Scientist: The target is a bacterial thiamine pyrophosphate enzyme TPP-binding domain-containing protein.

Target sequence: MFTYQGDGDLACIGTAETLHALNRGENITIIFINNAIYGMTGGQMAPTTLIGQKTATCPYGRDPKLHGFPLNISDLAARLEGTCYVTRQSVETVASIRKAKAAIKKAFQASMDKKGSSLIEIVSTCNSGWKLSPVDANKWMEENMFKKYVPGDLKNTIDE

Starting minibinder: HRSLRLAMLDIIDAMFDILEDRKEDGEDDETFKARRRRRIQRLARLWRELRREGGDEEAEAMRALIKVFFGEDVLEEVENS

Co-folded model of the target and the binder:
């Protein structure tokens, strides 16, 4: 089965139901878009919003004491025994787009082969919520988000 | 259902074709816009076909992904075509 989880659905990743489904090794694929804000409501702070990152609902920036630390969802998913494929990809270049597409196809194949659950995080820009040009948004993502949300495979047991 | 999963993969391919597409050096805006419109129309046909095959939950998942990648304007075009 295929399912989508957006920034607003990040709270769904944090729910017991979603974590249990991943850990049970259900044959699902979760695609999680991380642009560090809730995209549906114009830039609310998300669980992935970085320390000091300003948002429409948090104009002074994330403060761990008030809002908690940024949540690295994919690291948590990779530690669940039920997940077989957990990867972090991005879509800022043609090359990264092709890697993200290949990762999604790999997760779908693992689900069809009944090998377990997969989570694919896509680290993405959000021009309107970040109030940056496309070029500046990509630069900010590379300099800030990729330090916390490092692209690459976090878990791959499909071949084991 | 295997056929619904294959239909979703076709939609994923169509979405990523749109994401990969860049205006080429020397290409006029109208040529690029026309190519982008054709790719969105193909995405819309694939999405509509998924719904017609009874994949309502699958289509809703694809709708959510289209909205995040392309925004409301493209989503409305997909839904209304």
């Amino acid at each position: 089965m295929f399912t989508y989880q957006g920034d607003g659905d990040l709270a769904c990743i944090g729910t017991a139901e979603t974590l249990h489904a991943l850990n049970r090794g259900e044959n699902i694929t979760i695609i999680f878009i991380n642009n560090a804000i809730y995209g549906m409501t114009g830039g609310q702070m998300a669980p992935t919003t970085l320390i000091g990152q300003k948002t429409a609902t948090c104009p002074y920036g994330r403060d761990p004491k008030l809002h908690g630390f940024p949540l690295n969802i994919s690291d948590l998913a990779a530690r669940l025994e039920g997940t077989c494929y957990v990867t972090r990809q991005s879509v800022e270049t043609v090359a990264s787009i092709r890697k993200a597409k290949a990762a999604i196809k790999k997760a779908f194949q693992a689900s069809m082969d009944k090998k377990g659950s997969s989570l694919i995080e896509i680290v993405s820009t959000c021009n309107s919520g970040w109030k940056l040009s496309p070029v500046d948004a990509n630069k900010w993502m590379e300099e800030n988000m990729f330090k916390k949300y490092v692209p690459g495979d976090l878990k791959n047991t499909i071949d084991e | 259902h295997r056929s619904l999963r294959l239909a979703m993969l076709d939609i994923i391919d169509a979405m990523f074709d749109i994401l990969e597409d860049r205006k080429e050096d020397g290409e006029d805006d109208e040529t690029f816009k026309a190519r982008r419109r054709r790719r969105i129309q193909r995405l819309a046909r694939l999405w509509r076909e998924l719904r017609r095959e009874g994949g309502d939950e699958e289509a809703e998942a694809m709708r959510a992904l289209i909205k995040v990648f392309f925004g409301e304007d493209v989503l409305e075009e997909v839904e209304n075509s």

All structures and outcomes here, whether gains, losses or ties, are computed rather than measured.

The first round swaps F16->A, E20->Y, R22->H and L65->Y in the binder. F16 lies against target I97, A100, K101 and I104, while E20 touches target I97 and forms a salt bridge with R98. R22 grazes target residues 92–94 and I97, and L65 meets target I31. Is binding predicted to stay intact?

Colleague: No, predicted binding is badly impaired, and no reliable pose emerges. Losing both an aromatic ring and a charge pair could explain it, but the four swaps can't be separated.

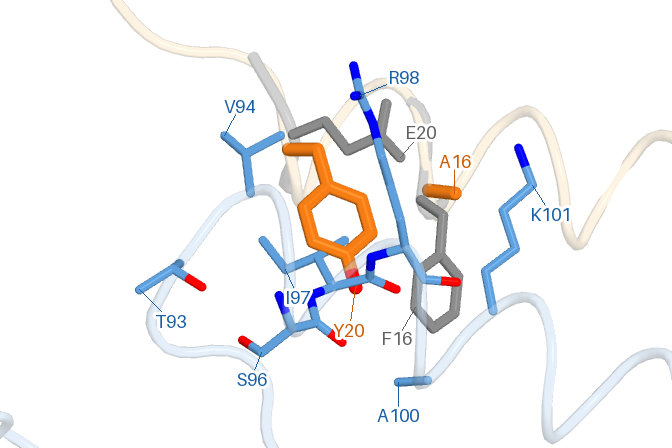
E20->Y and F16->A overlaid on the starting pose near target I97, R98 and K101, with old side chains gray, new ones orange and target residues blue. Only one of the repeated predictions is pictured each time, with dashes for its possible hydrogen bonds; only those that persist from model to model count as bonds in the text.

Scientist: Does E20->Y alone, at that first-helix contact with target I97 and R98, compromise predicted recognition?

Colleague: Yes, severely, and the model can't place the binder with confidence. Tyrosine is bulky and uncharged, so it probably forfeits the attraction to target R98. The starting design remains the reference.

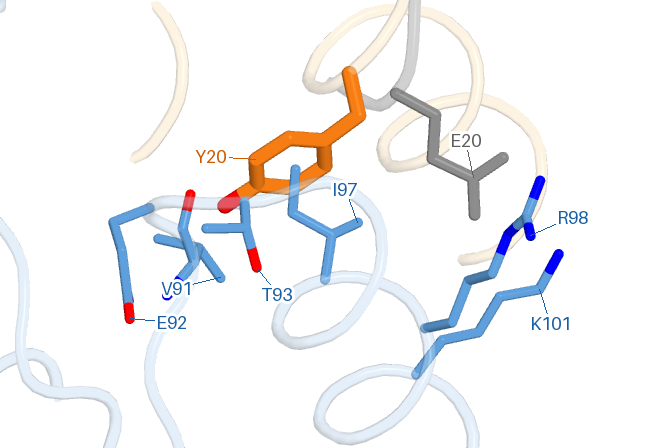
E20->Y overlaid on the starting pose near target I97, R98 and K101.

Scientist: Binder L9, also in the first helix, rests on target K105 and F108. How would you classify the predicted effect of L9->K on affinity?

Colleague: Strongly affinity-reducing in the prediction, with no dependable pose. The swap likely puts a positive charge against a hydrophobic ring and beside another lysine, where leucine fits comfortably.

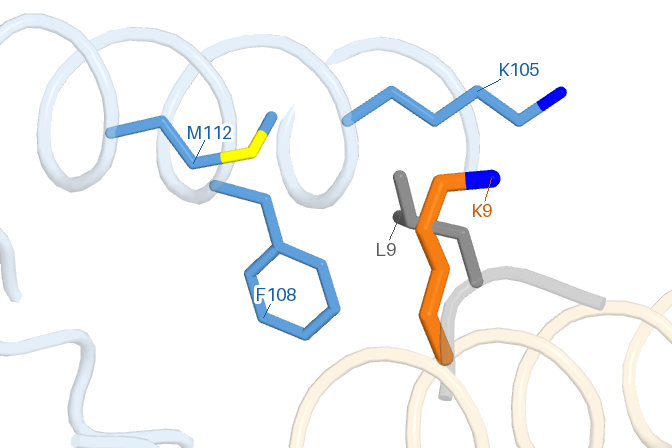
L9->K with target K105, F108 and M112.

Scientist: Take R5->A, L19->P, E20->D and F69->A together. R5 touches target M112, L19 and E20 meet target I97, E20 pairs with target R98, and F69 sits on target I33. Is predicted binding tighter or looser than the reference's?

Colleague: Far looser, and the predicted placement is uncertain. Proline may disrupt the first helix, aspartate shortens the acid's reach, and the alanines remove packing surface. Any of these could contribute.

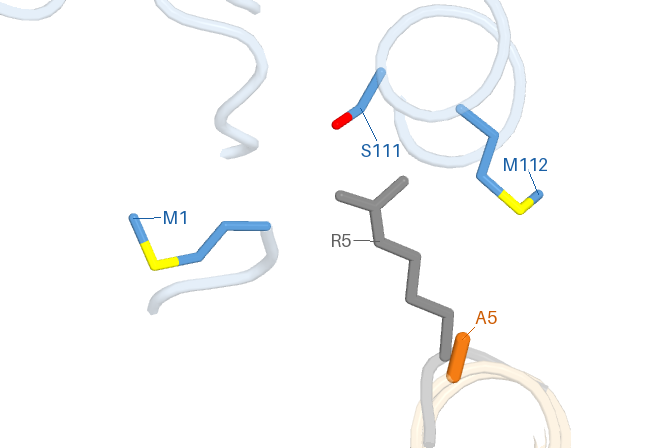
R5->A overlaid on the starting pose near target M1, S111 and M112.

Scientist: Does R5->K by itself, where the arginine leans on target M112, leave predicted binding intact?

Colleague: Yes, it's predicted to be essentially untouched. Lysine still lies against target M112 and adds a hydrogen bond to S111. One long, positive side chain apparently substitutes for another, and the reference stays.

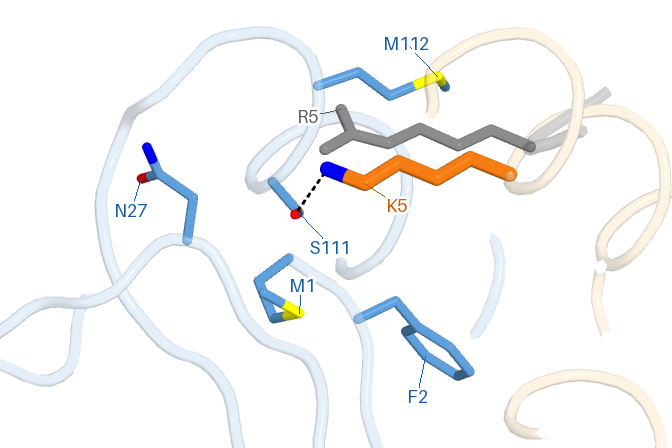
R5->K with target M1, S111 and M112.

Scientist: Binder D13, in the first helix, forms salt bridges with target K101 and K105. Does D13->L compromise recognition in the model?

Colleague: No, predicted recognition improves, and this becomes the reference. Leucine nestles against the same two lysines. Binder I12 gains target I31 and F108, and F16 gains target V91, while L19 loosens from target I97 and L65 leaves target I31. Lysine has a long hydrocarbon stem, and covering it may be worth more here than exposed salt bridges that compete with water.

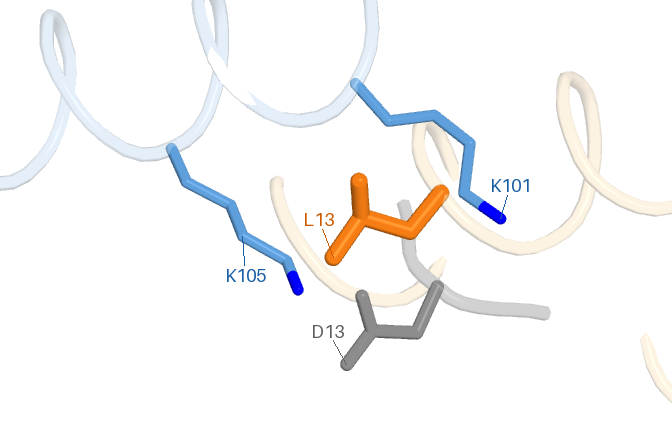
D13->L with target K101 and K105.

Scientist: Next come L19->T, E20->A, E58->L and M62->K. L19 now just brushes target V91 and I97, while E20 touches target V94 and I97 and pairs with R98 and K101. E58 and M62, in the third helix, have no lasting contacts. Is the variant predicted to enhance affinity, reduce it or be neutral?

Colleague: It's predicted to reduce affinity sharply. The binder shifts: T19 hydrogen-bonds to target Y4, A20 touches target V91 and I97, and K62 grazes target F2 and T3. Both of E20's salt bridges vanish, and binder I12 loses target I31 and I104. Those losses plausibly outweigh the gains, though no swap is isolated.

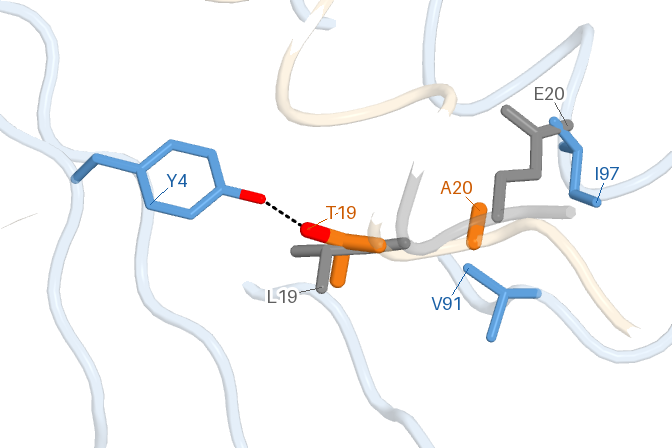
E20->A and L19->T near target Y4, V91 and I97, with the old binder overlaid on the new pose.

Scientist: What about L9->Q, F16->I, E20->Y and M62->T? L9 touches target F108, F16 spans target V91, I97, A100, K101 and I104, E20 has its two salt bridges, and M62 has no regular partner. Tighter or looser in the prediction?

Colleague: Much looser, with no trustworthy predicted pose. E20->Y was very damaging alone in the starting design and may suffice here, so we learn little about the other swaps.

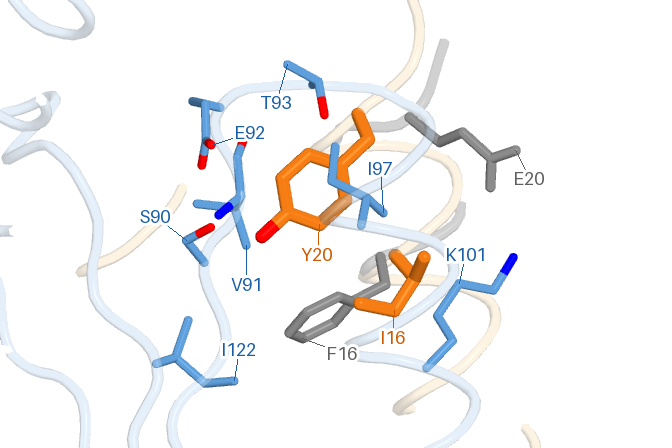
E20->Y and F16->I overlaid on the reference pose near target V91, I97 and K101.

Scientist: Consider R5->K, L13->G, A61->W and V68->I. R5 meets target M112, L13 covers target K101 and K105, A61 has no stable contact, and V68 touches target I33. Does predicted binding survive?

Colleague: No, it's predicted to suffer heavily, and the model finds no convincing arrangement. R5->K was harmless earlier, which points toward the others. Glycine removes the packing at position 13 and favors helix fraying, while tryptophan may crowd the interface.

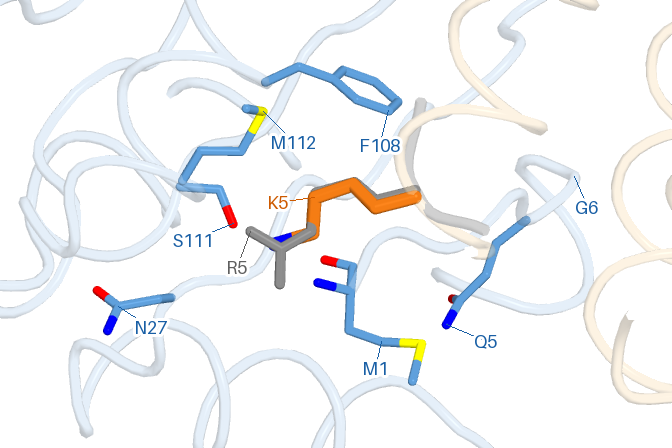
R5->K with target M1, F108, S111 and M112.

Scientist: Binder A64, in the third helix, makes no consistent contact. Does A64->S compromise predicted recognition?

Colleague: No, predicted recognition is unaffected. Serine only skims target Q5, probably too small a change to matter. The D13->L design remains the reference.

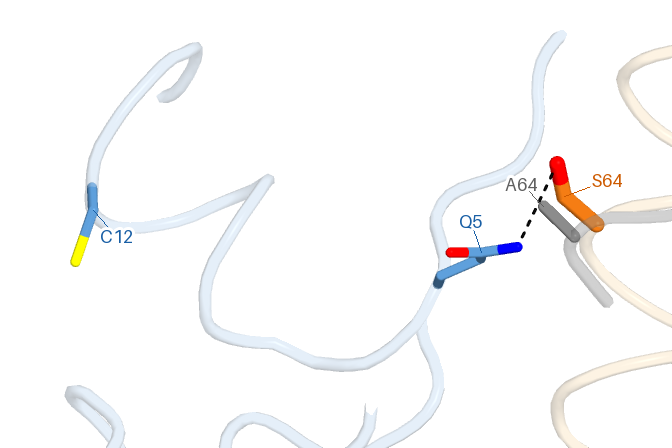
A64->S with target Q5 and C12.

Scientist: How would you classify R5->M, at the arginine's contact with target M112, for predicted affinity?

Colleague: Neutral in the prediction, so it isn't kept. Methionine retains target M112, although binder I12 loses target I31. Since arginine, lysine and methionine all serve, a long side chain seems more relevant here than charge.

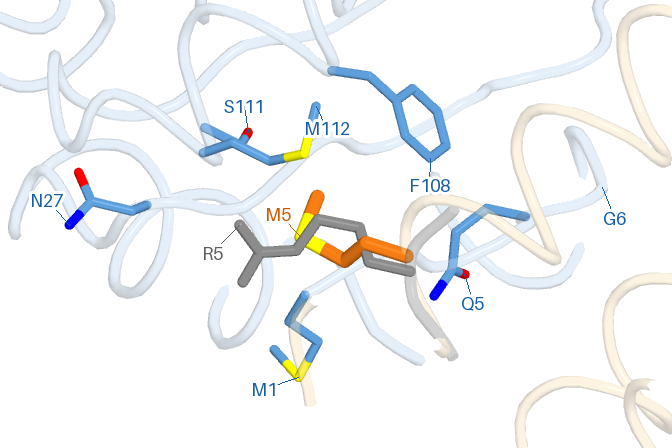
R5->M with target M1, F108, S111 and M112.

Scientist: Now L13->Q, E57->F, E58->Q and L65->E. L13 lies on target K101 and K105, L65 now meets target I33, and neither glutamate holds a contact. Is this expected to bind more tightly or more loosely?

Colleague: Much more loosely, according to the model. Q13 keeps only target K105, and E65 trades target I33 for F2. F57 grazes target L10 and Q58 hydrogen-bonds to the backbone of target G8, but binder I12 loses target I104 and F108, and L6 loses target M112. Making two packing leucines polar is a plausible cause.

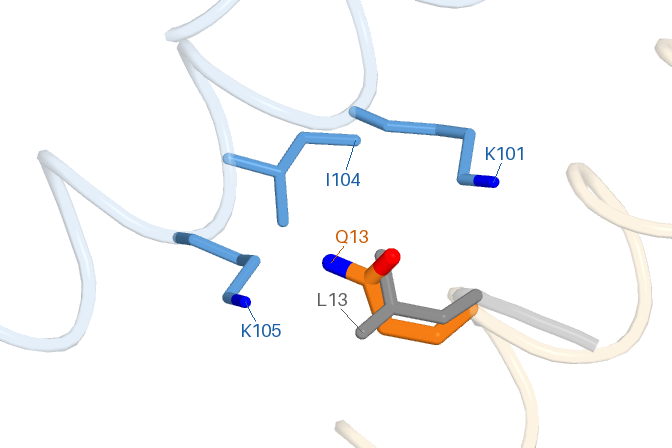
L13->Q with target K101, I104 and K105.

Scientist: Another round combines R5->M, L13->M, F16->L and V68->M. R5 touches target M112, L13 the two target lysines, F16 the patch from target V91 to I104, and V68 target I33. Is binding predicted to stay intact?

Colleague: Yes, and predicted binding improves, making this the new reference. The pose shifts, with M5 reaching target M1, S111 and M112, and M13 adding target I104 to the lysines. M68 keeps target I33 and makes a backbone hydrogen bond with N127. Meanwhile L16 retains only target K101, and I12 loses target I31. Flexible methionines may fit this surface better, but no single swap earns the credit, and R5->M alone was neutral.

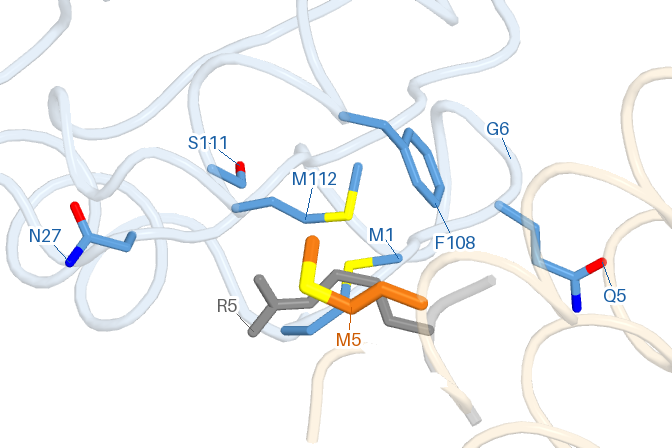
R5->M with target M1, F108, S111 and M112.

Scientist: Binder A61, in the third helix, now lightly touches target T3. Does A61->S compromise recognition in the model?

Colleague: No, predicted recognition is about the same, and the reference holds. S61 settles against target F2, as do binder I12 and M62, and A64 meets target Y4. The added contacts bring no clear benefit, and the structure doesn't show why.

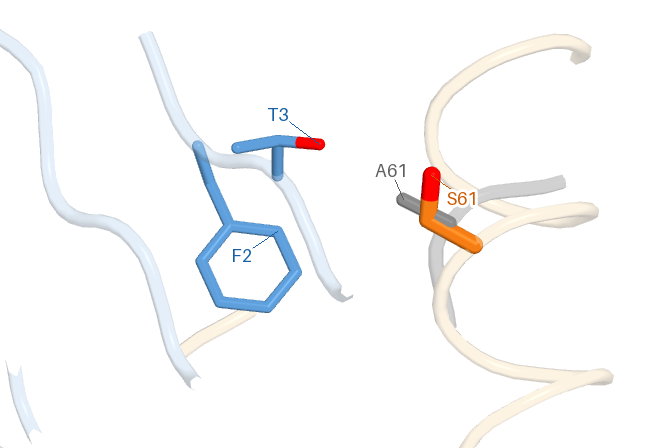
A61->S with target F2 and T3.

Scientist: Please classify the predicted effect of A64->S, M68->Q, E72->Q and S81->N. A64 grazes target Q5, M68 contacts target I33 and N127, and E72 and S81 have no regular target partners.

Colleague: Predicted to be neutral, so these aren't carried forward. S64 and Q68 lie against target Y4, and Q68 keeps target I33 without the bond to N127. Binder I12, A61 and M62 pick up target F2. Glutamine is similar in length to methionine, which may preserve enough packing.

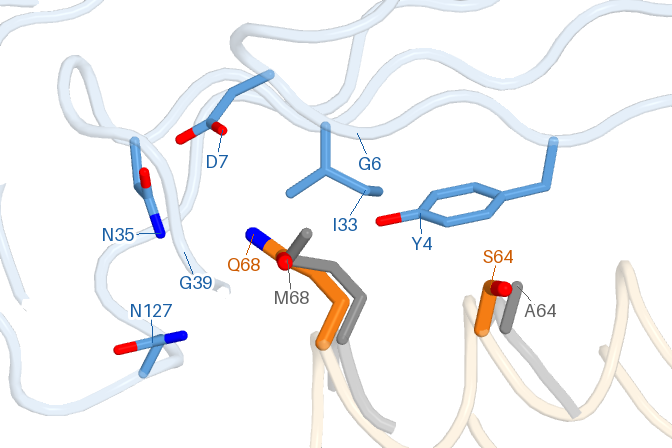
M68->Q and A64->S with target Y4, I33 and N127.

Scientist: Binder K67, in the third helix, only brushes target N127. Does K67->R give tighter or looser predicted binding?

Colleague: Neither; it's predicted to bind about as well, and the reference is unchanged. Arginine makes no lasting contact, suggesting this position contributes little.

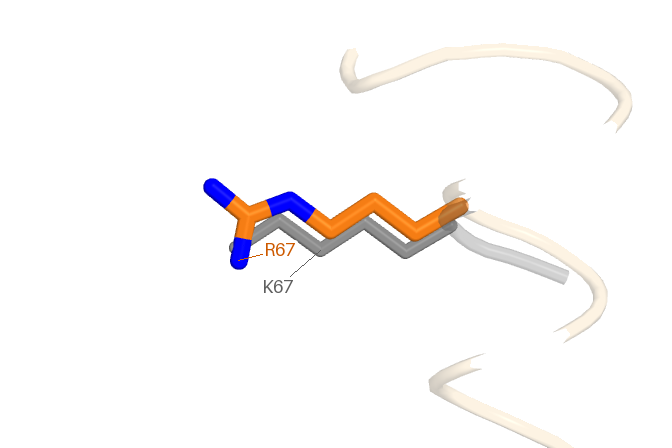
K67->R, with no target residue near enough to be drawn.

Scientist: Take L19->I, E20->A, A61->M and M68->P. L19 rests on target V91, E20 touches target V94 and I97 and pairs with R98 and K101, A61 grazes target T3, and M68 contacts target I33 and N127. Is predicted binding left intact?

Colleague: No, predicted binding is greatly impaired, and the binder shifts. I19 hardly reaches target V91, A20 keeps only target I97, and P68 merely skims target N35. M61 gains target D9 and L10, and F69 gains target S124. Lost salt bridges and a proline in the third helix are both likely costs.

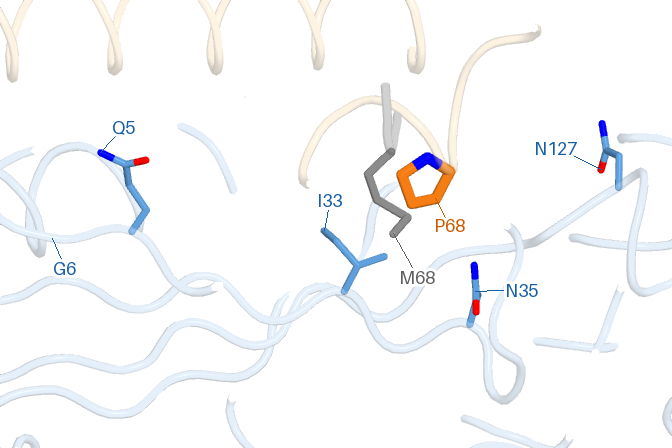
M68->P with target I33, N35 and N127.

Scientist: Which design is best overall?

Colleague: The one carrying R5->M, D13->M by way of leucine, F16->L and V68->M. It's predicted to bind far better than the start, with a confidently modelled interface.

Final sequence: HRSLMLAMLDIIMAMLDILEDRKEDGEDDETFKARRRRRIQRLARLWRELRREGGDEEAEAMRALIKMFFGEDVLEEVENS

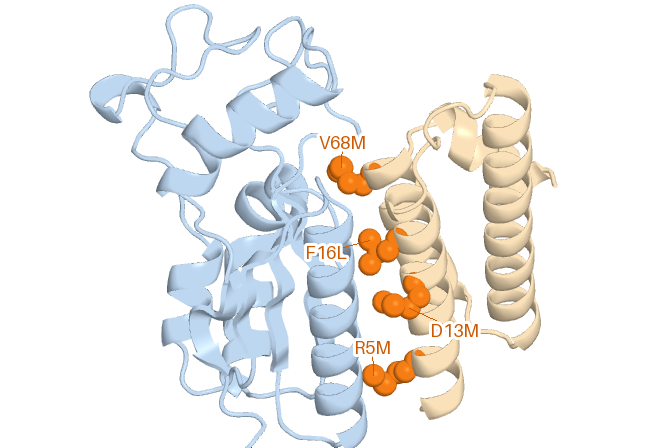
The final complex, with the target pale blue, the binder pale orange and side chains that differ from the start as orange spheres.

Scientist: What does this target want from a binder?

Colleague: The predictions favor a hydrophobic face on the first helix, with binder M8, L9, I12, M13 and L16 along target K101, I104, K105 and F108. Position 13 does better with leucine than aspartate, despite the nearby lysines, and methionine also fits. Position 5 accepts several long side chains against target M112. Glutamate is favored at position 20, opposite target R98 and K101: every variant replacing it fares much worse, although only tyrosine is tested alone.

On the third helix, the predictions favor keeping hydrophobic L65 and F69 against the target strands bearing I31, I33 and I122, with methionine or glutamine at 68. Conservative swaps at 61, 64 and 67 make little difference. They argue against lysine at 9 and tyrosine at 20. With less certainty, since these appear only in combinations, they also disfavor helix prolines, glycine or glutamine at 13, and charge at 65.